# Nanobody variants against a DsrE/DsrF-like family protein

The target is a DsrE/DsrF-like family protein: MVDNYRTDELVVVWTSADREVALKMVFMYTLNSRLKGWWDNVTLIIWGPSAKLLPEDAELREQISKMKDAGVKLIACKACADMYGVSSDLEKLGVEVIYVGTMFTNYLKENYKVITI

The starting nanobody, numbered sequentially along its chain, is: EVQLVESGGGVVQPGGSLRLSCAASGFTISEYAMYWYRQAAGIERELIASINARGRTDYVDSVKGRFTISRDNSENTMYLQMNSLRAEDTGLYYCAKFVRDDGDDSDNVLNARIVWGQGTLVTVSS

Co-folded model of the target and the binder:
């Protein structure tokens, strides 16, 4: 069954390995979206080089912890995390590490608002 | 100054009910996302429920269908109705709000922090 209220749901795909992009755009918009109620549900998908960057940087880990506390749903691509050897590190941060391809395809086909950075 | 005061905790048998209150001051509760957390002994605090400024609620799976978050804007108070309580629900319950050093209207969330109340103890025992 297709659920048309998905227009109040935001999916942010974070791919960039640039830590300033993470802090000054991805995290700033994602956390604000939840705290200010701009979106009813916010999902952050950590996919690609961002998955390697996150566990290496204490400031990024701190901001991810705030997003978890604010109720942002945190997901990482399992294939990428396994290839980088970081699956356990991401799980310790409260990130759900799963295969994301089917889920992401469904988001796109079901007209979710999806941004990729 | 943002302040939060939780109340309504107590001892209850499995299957019982409690209603927790979170009295807020220093801000208008209906304008911000508000959160309920719990902390069992030896475990980190966990988010269990939230309500956003638009009134949309969200729950973790372990409490979904049993707990209901609501608010009374005239009393500036948030509530957590807890039904069908289980032993694993035992813990200290906190309400929370994120605040920003340069004001809640700021886009700068990198310095955001959580303000907690003192907590109210819920004990579910037979």
């Amino acid at each position: 069954m297709v659920d048309n209220y998905r227009t109040d749901e935001l999916v942010v795909v974070w791919t960039s390995a640039d830590r300033e992009v993470a802090l000054k755009m991805v995290f700033m918009y994602t956390l604000n979206s939840r705290l200010k109620g701009w979106w009813d549900n916010v999902t952050l998908i950590i996919w690609g080089p961002s998955a390697k960057l996150l566990p290496e940087d204490a400031e990024l880990r701190e901001q991810i912890s705030k997003m978890k506390d604010a109720g942002v749903k945190l997901i990482a691509c399992k294939a990428c995390a396994d290839m980088y050897g970081v699956s356990s590190d991401l799980e310790k941060l409260g990130v759900e590490v799963i295969y994301v391809g089917t889920m992401f395809t469904n988001y796109l086909k079901e007209n979710y608002k999806v941004i990729t950075i | 100054e943002v302040q939060l005061v939780e109340s309504g905790g107590g001892v209850v048998q499995p299957g019982g009910s409690l209603r927790l209150s979170c009295a807020a001051s220093g801000f208008t509760i209906s304008e911000y996302a508000m959160y309920w957390y719990r902390q069992a002994a030896g475990i980190e605090r966990e988010l269990i429920a939230s309500i956003n400024a638009r009134g949309r609620t969200d729950y973790v799976d372990s409490v979904k269908g049993r707990f209901t978050i609501s608010r009374d804007n005239s009393e500036n108070t948030m509530y957590l109705q807890m039904n069908s309580l289980r032993a694993e629900d035992t813990g200290l319950y906190y309400c929370a709000k994120f605040v920003r050093d340069d004001g809640d209207d700021s886009d700068n969330v990198l310095n955001a922090r959580i303000v907690w109340g003192q907590g109210t103890l819920v004990t579910v025992s037979s």

All structures and outcomes here are computed predictions, and none has been tested by experiment.

## The CDR loops and their target partners

Round 1 makes S106Y in the binder's CDR3, where serine only grazes target Asn32 and Lys36. Predicted affinity falls, so the starting design remains the incumbent, the best so far and the basis for the next variant. The complex cannot be modelled reliably, but tyrosine may be too bulky here.

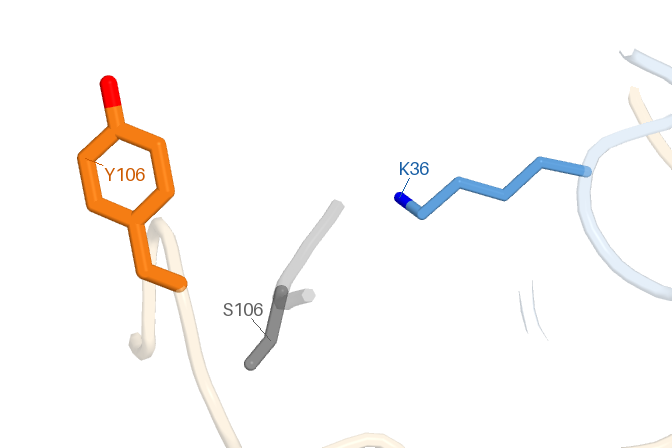
S106Y is shown with the old side chain in gray, the new one in orange and target Lys36 in blue. Throughout, dashed lines are the polar contacts of just the one model drawn; the text counts only contacts that most of the models share.

Round 2 combines Y35W + F98D + D105E + S106Q. Binder Tyr35 hydrogen-bonds to the backbone of target Ala70, Phe98 rests against target Leu35, Asp69 and Ala70, and the Asp105 backbone bonds to target Lys36. Predicted affinity is far lower. One plausible cause is the negative charge introduced beside target Leu35 and Asp69.

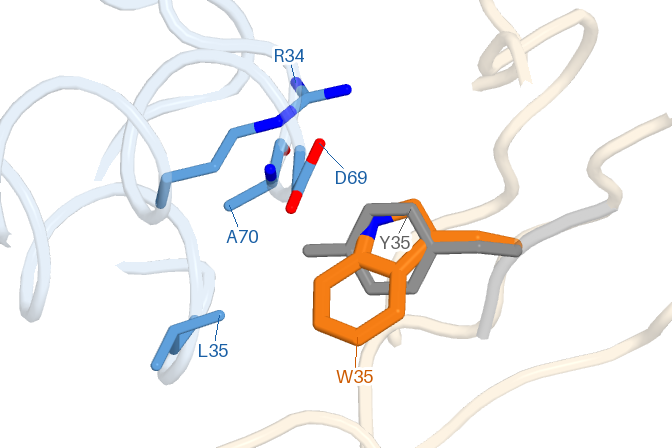
Y35W is overlaid on the incumbent's pose, with target Arg34, Leu35, Asp69 and Ala70.

Round 3 tries S50M + N52D + R56N + N111P. In CDR2, Ser50 hydrogen-bonds to target Arg34, while Asn52 and Arg56 hold target Asp40 by a hydrogen bond and a salt bridge. Binder Asn111 brushes target Lys66. Predicted affinity falls, perhaps because Asp40 now faces a like charge and loses an opposite one.

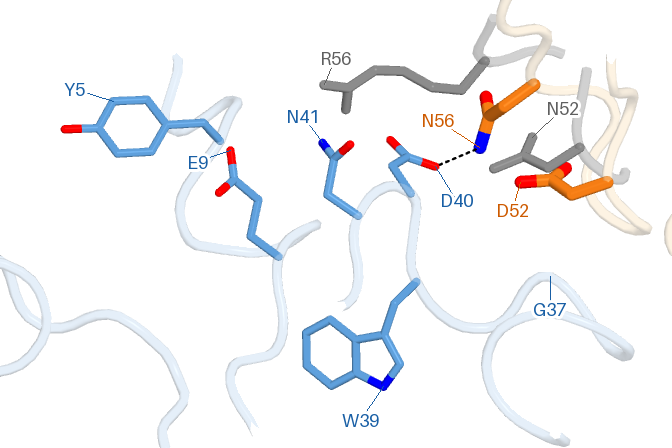
R56N and N52D appear with target Trp39, Asp40 and Asn41.

Round 4 introduces D58N + G103D + N111G + A112V. The binder's Ala112 backbone hydrogen-bonds to target Lys66, and the other three residues make little or no contact. The variant has lower predicted affinity. Its placement is uncertain, though moving glycines and adding a branched side chain could distort CDR3.

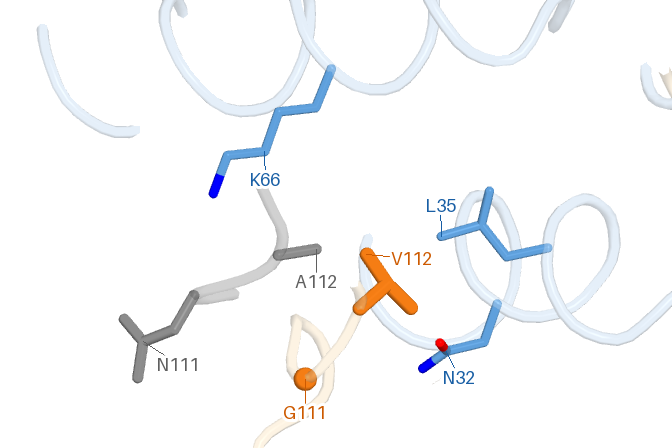
A112V and N111G are drawn with target Asn32, Leu35 and Lys66.

## The target helix around Asn32 and Leu35

Round 5, F98N + V109Q, changes the binder's Phe98 along with Val109, which lies against target Met28, Leu31 and Asn32. Predicted affinity falls steeply. Polar amides are probably poor partners for these largely nonpolar surfaces.

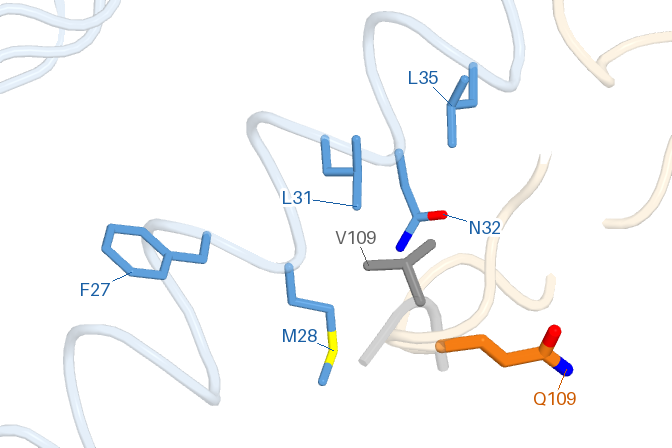
V109Q is shown with target Met28, Leu31 and Asn32.

Round 6 makes the single replacement R100Y, at an arginine that hydrogen-bonds to target Asn32. Predicted affinity rises, and the variant becomes the incumbent. Tyr100 keeps that bond and also lies against target Leu35 and Lys36. The binder gains a backbone bond from Val109 to target Lys66 and loses the one from Asp105 to target Lys36. The ring's added packing likely helps, as may removing a positive charge near Lys36.

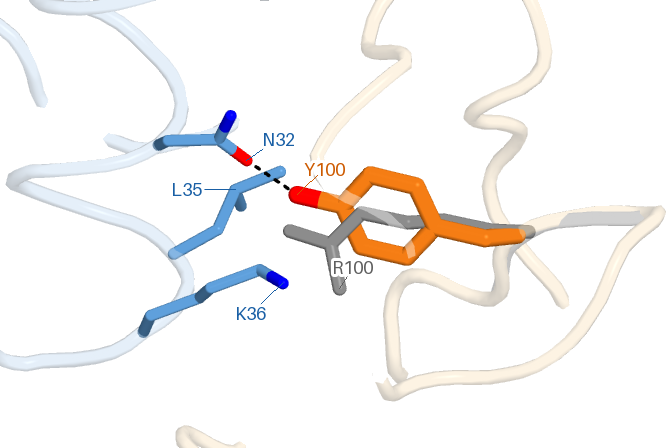
R100Y appears with target Asn32, Leu35 and Lys36.

Round 7 adds Y35V + D104Y to this incumbent. Binder Tyr35 bonds to target Ala70, whereas Asp104 only skims target Lys36. Predicted affinity is much lower. With no dependable structure, the contacts cannot say which replacement is responsible.

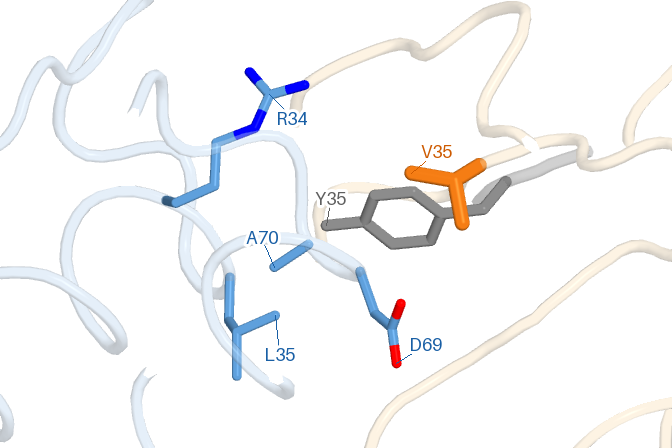
Y35V is drawn with target Arg34, Leu35, Asp69 and Ala70.

Round 8 pairs F98S + A112E, changing the ring beside target Leu35 and the residue whose backbone bonds to target Lys66. Predicted affinity falls sharply. Serine probably leaves a gap where the ring sat, and glutamate may fit poorly despite the nearby lysine.

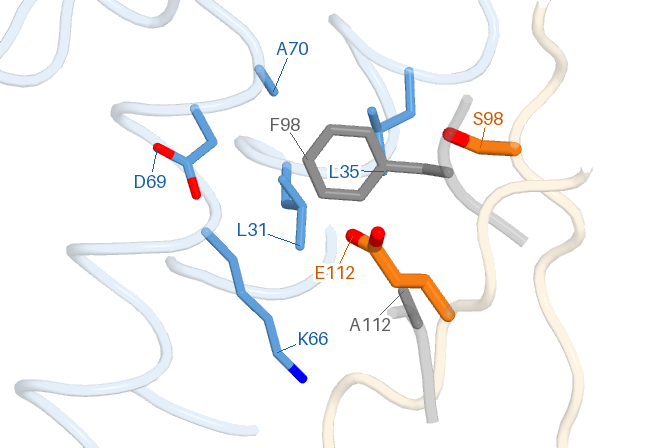
F98S and A112E are shown with target Leu35, Lys66, Asp69 and Ala70.

Round 9 tests A33F + Y35R + R54W + D107S. Binder Ala33 lightly meets target Leu35, and Tyr35 contacts target Ala70. Arg54 forms salt bridges with target Asp8 and Asp40, as Asp107 does with target Lys36. The result is far lower predicted affinity. Lost charge pairs and crowding in CDR1 may both contribute.

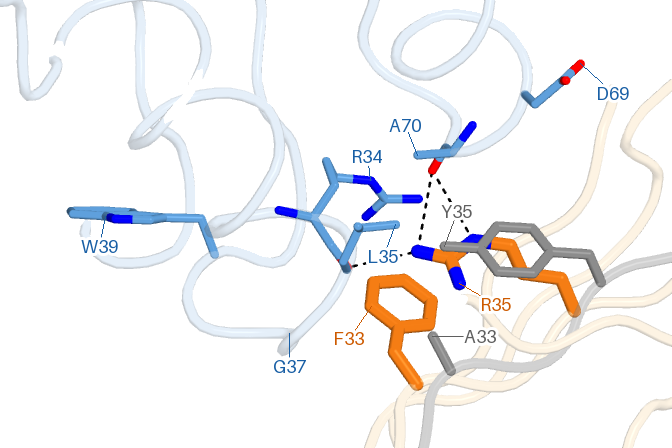
Y35R and A33F appear with target Arg34, Leu35 and Ala70.

Round 10 makes A53P + V109T. Binder Ala53 has no stable target contact, while Val109 sits against target Met28, Leu31 and Asn32. Predicted affinity is higher, and both replacements join Tyr100 in the incumbent. Pro53 grazes target Lys36 and Gly37. Thr109 loses the Met28 packing but keeps its other contacts. These changes do not explain the gain, although proline may stiffen CDR2.

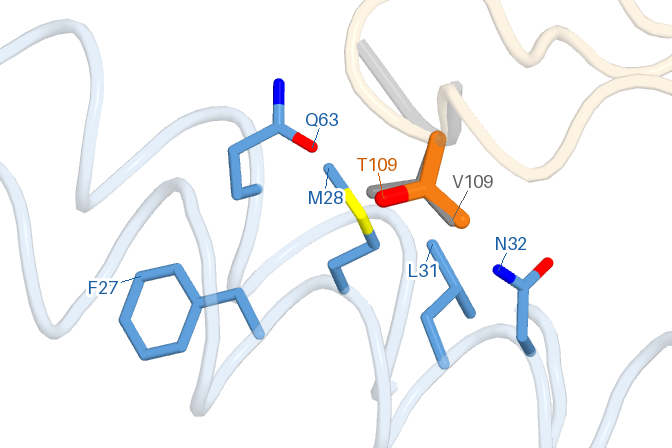
V109T is drawn with target Met28, Leu31 and Asn32.

## The surface from Arg34 to Asn41 and its neighbors

Round 11 applies S50W + P53N + F98L + T109F. It alters the binder's hydrogen bond to target Arg34, its light touch on Gly37, and its packing against Leu35 and Leu31. Predicted affinity falls a long way. Large rings may not fit where serine and threonine sat, and leucine may fill the phenylalanine's space poorly.

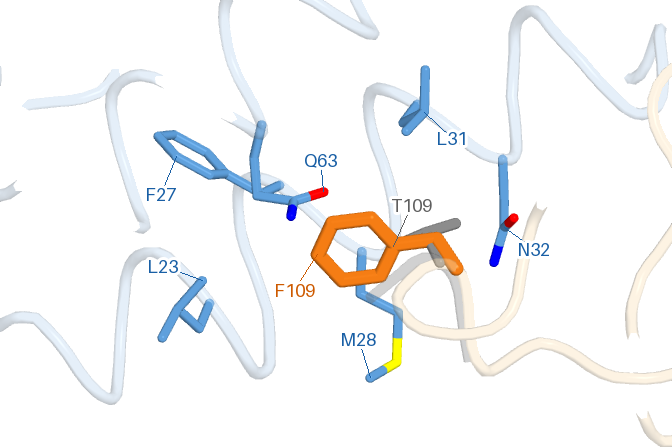
T109F is shown with target Phe27, Met28, Leu31 and Asn32.

Round 12 brings S50Q + R56D + Y100M + D105W. The outgoing residues respectively bond to target Arg34, pair with Asp40, bond to Asn32 and brush Lys36. Predicted affinity is much lower. Reversing the charge opposite Asp40 is a likely contributor, though it is not tested alone.

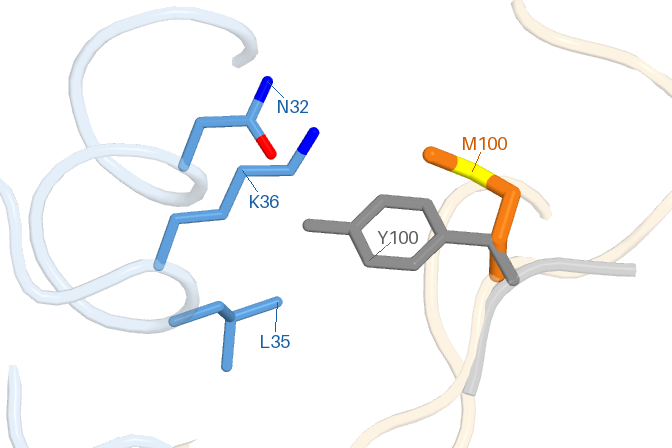
Y100M is overlaid on the incumbent's pose, with target Asn32, Leu35 and Lys36.

Round 13 combines E31Y + Y35S + Y100L + D104E. Binder Glu31 makes no lasting contact and Asp104 very little, while Tyr35 and Tyr100 hydrogen-bond to target Ala70 and Asn32. Predicted affinity rises sharply, and all four replacements are carried forward.

Tyr31, Ser35 and Leu100 touch the target only lightly, and the Glu104 backbone bonds to target Lys36. Elsewhere, binder Tyr32 settles against Lys36, Phe98 reaches target Lys66, and framework Glu44 forms a salt bridge with target Lys68. The binder loses its Asp107 salt bridge and backbone bonds from Ser106 and Thr109. Smaller side chains at 35 and 100 may let it reseat, but no single replacement can take the credit.

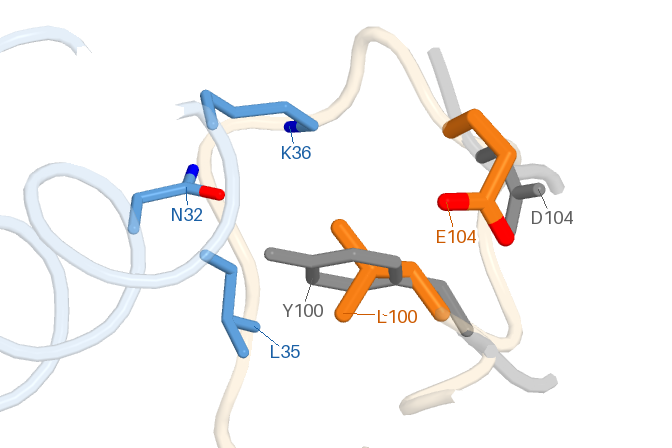
Y100L and D104E appear with target Asn32, Leu35 and Lys36.

Round 14 tries R56N + A112E, where the binder's arginine pairs with target Asp40 and its alanine backbone bonds to target Lys66. Predicted affinity falls steeply. Asparagine cannot keep the salt bridge, and glutamate may disturb the close approach of the backbone.

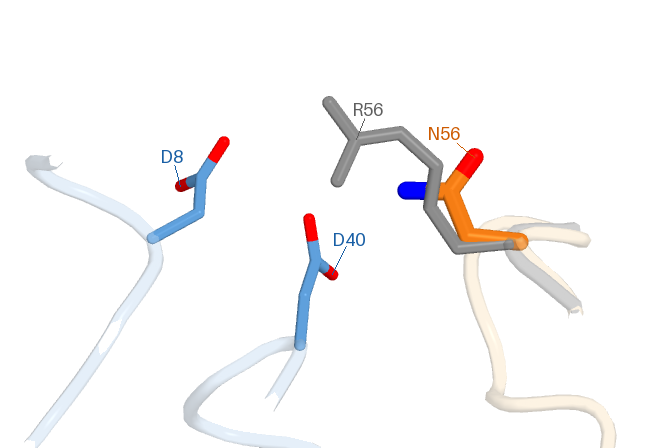
R56N is overlaid on the incumbent's pose, with target Asp8 and Asp40.

Round 15 makes Y31R + D58N + T109V + N111D. Binder Thr109 lies against target Leu31 and Asn32, and the others make only glancing contacts. Predicted affinity is lower. Asn58 bonds to target Asn41, Val109 regains target Met28, and salt bridges to target Asp8 and Lys36 return. However, binder Tyr32 and Glu104 lose their hold on Lys36. This mixed exchange does not clearly explain the fall.

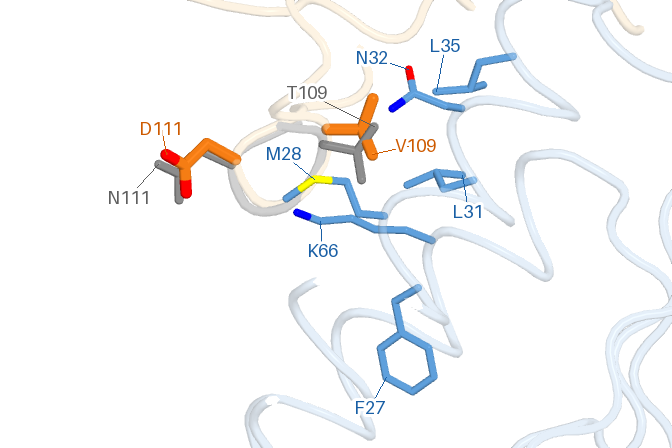
T109V and N111D are drawn with target Met28, Leu31, Asn32 and Lys66.

Round 16 tests S35R + R56H + D107Q + N111H. Binder Arg56 pairs with target Asp40, while the other three only skim the target. Predicted affinity is far lower. Arg35 bonds to the backbone of target Arg34 and Ala70, and Gln107 meets target Asn32 and Trp38. Yet Arg35 sits near the positive charge of Arg34, and His56 touches Asp40 without a salt bridge. These electrostatic costs probably outweigh the new contacts.

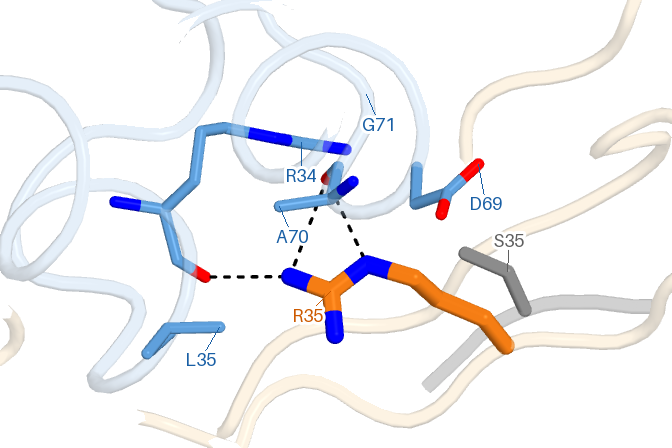
S35R is shown with target Arg34, Leu35, Asp69 and Ala70.

## The whole interface

The best design comes from round 13 and has far higher predicted affinity than the start. It carries E31Y + Y35S + A53P + R100L + D104E + V109T.

Its sequence is: EVQLVESGGGVVQPGGSLRLSCAASGFTISYYAMSWYRQAAGIERELIASINPRGRTDYVDSVKGRFTISRDNSENTMYLQMNSLRAEDTGLYYCAKFVLDDGEDSDNTLNARIVWGQGTLVTVSS

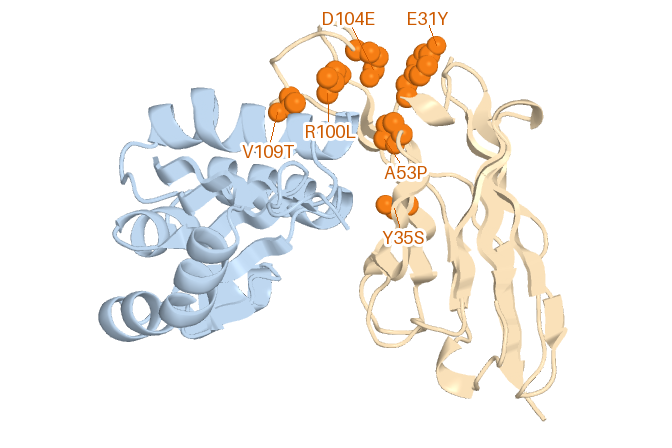
The final complex shows the target in pale blue, the binder in pale orange and the side chains that differ from the start as orange spheres.

The predictions favor a binder that covers the target's helical surface with CDR3. Aromatic Phe98 lies over target Leu35 and Ala70, and compact Thr109 meets target Leu31. Nonpolar Leu110, never varied, contacts target Leu23 and Met28, and small Ala112 offers its backbone to target Lys66. Around this core they favor polar complementarity: binder Ser50 for target Arg34, Asn52, Arg54 and Arg56 for target Asp40, and Glu44 for target Lys68. At binder position 100, tyrosine outranks arginine, and the best design has leucine, which is also uncharged.

The predictions disfavor variants that remove Phe98 or Arg56, enlarge Ser50 or Ala112, or put tyrosine at 106. The same holds for glutamine or phenylalanine at 109, and for arginine, tryptophan or valine at binder position 35, where serine is accommodated. Most of these preferences are inferred from grouped replacements, so the contribution of each remains uncertain.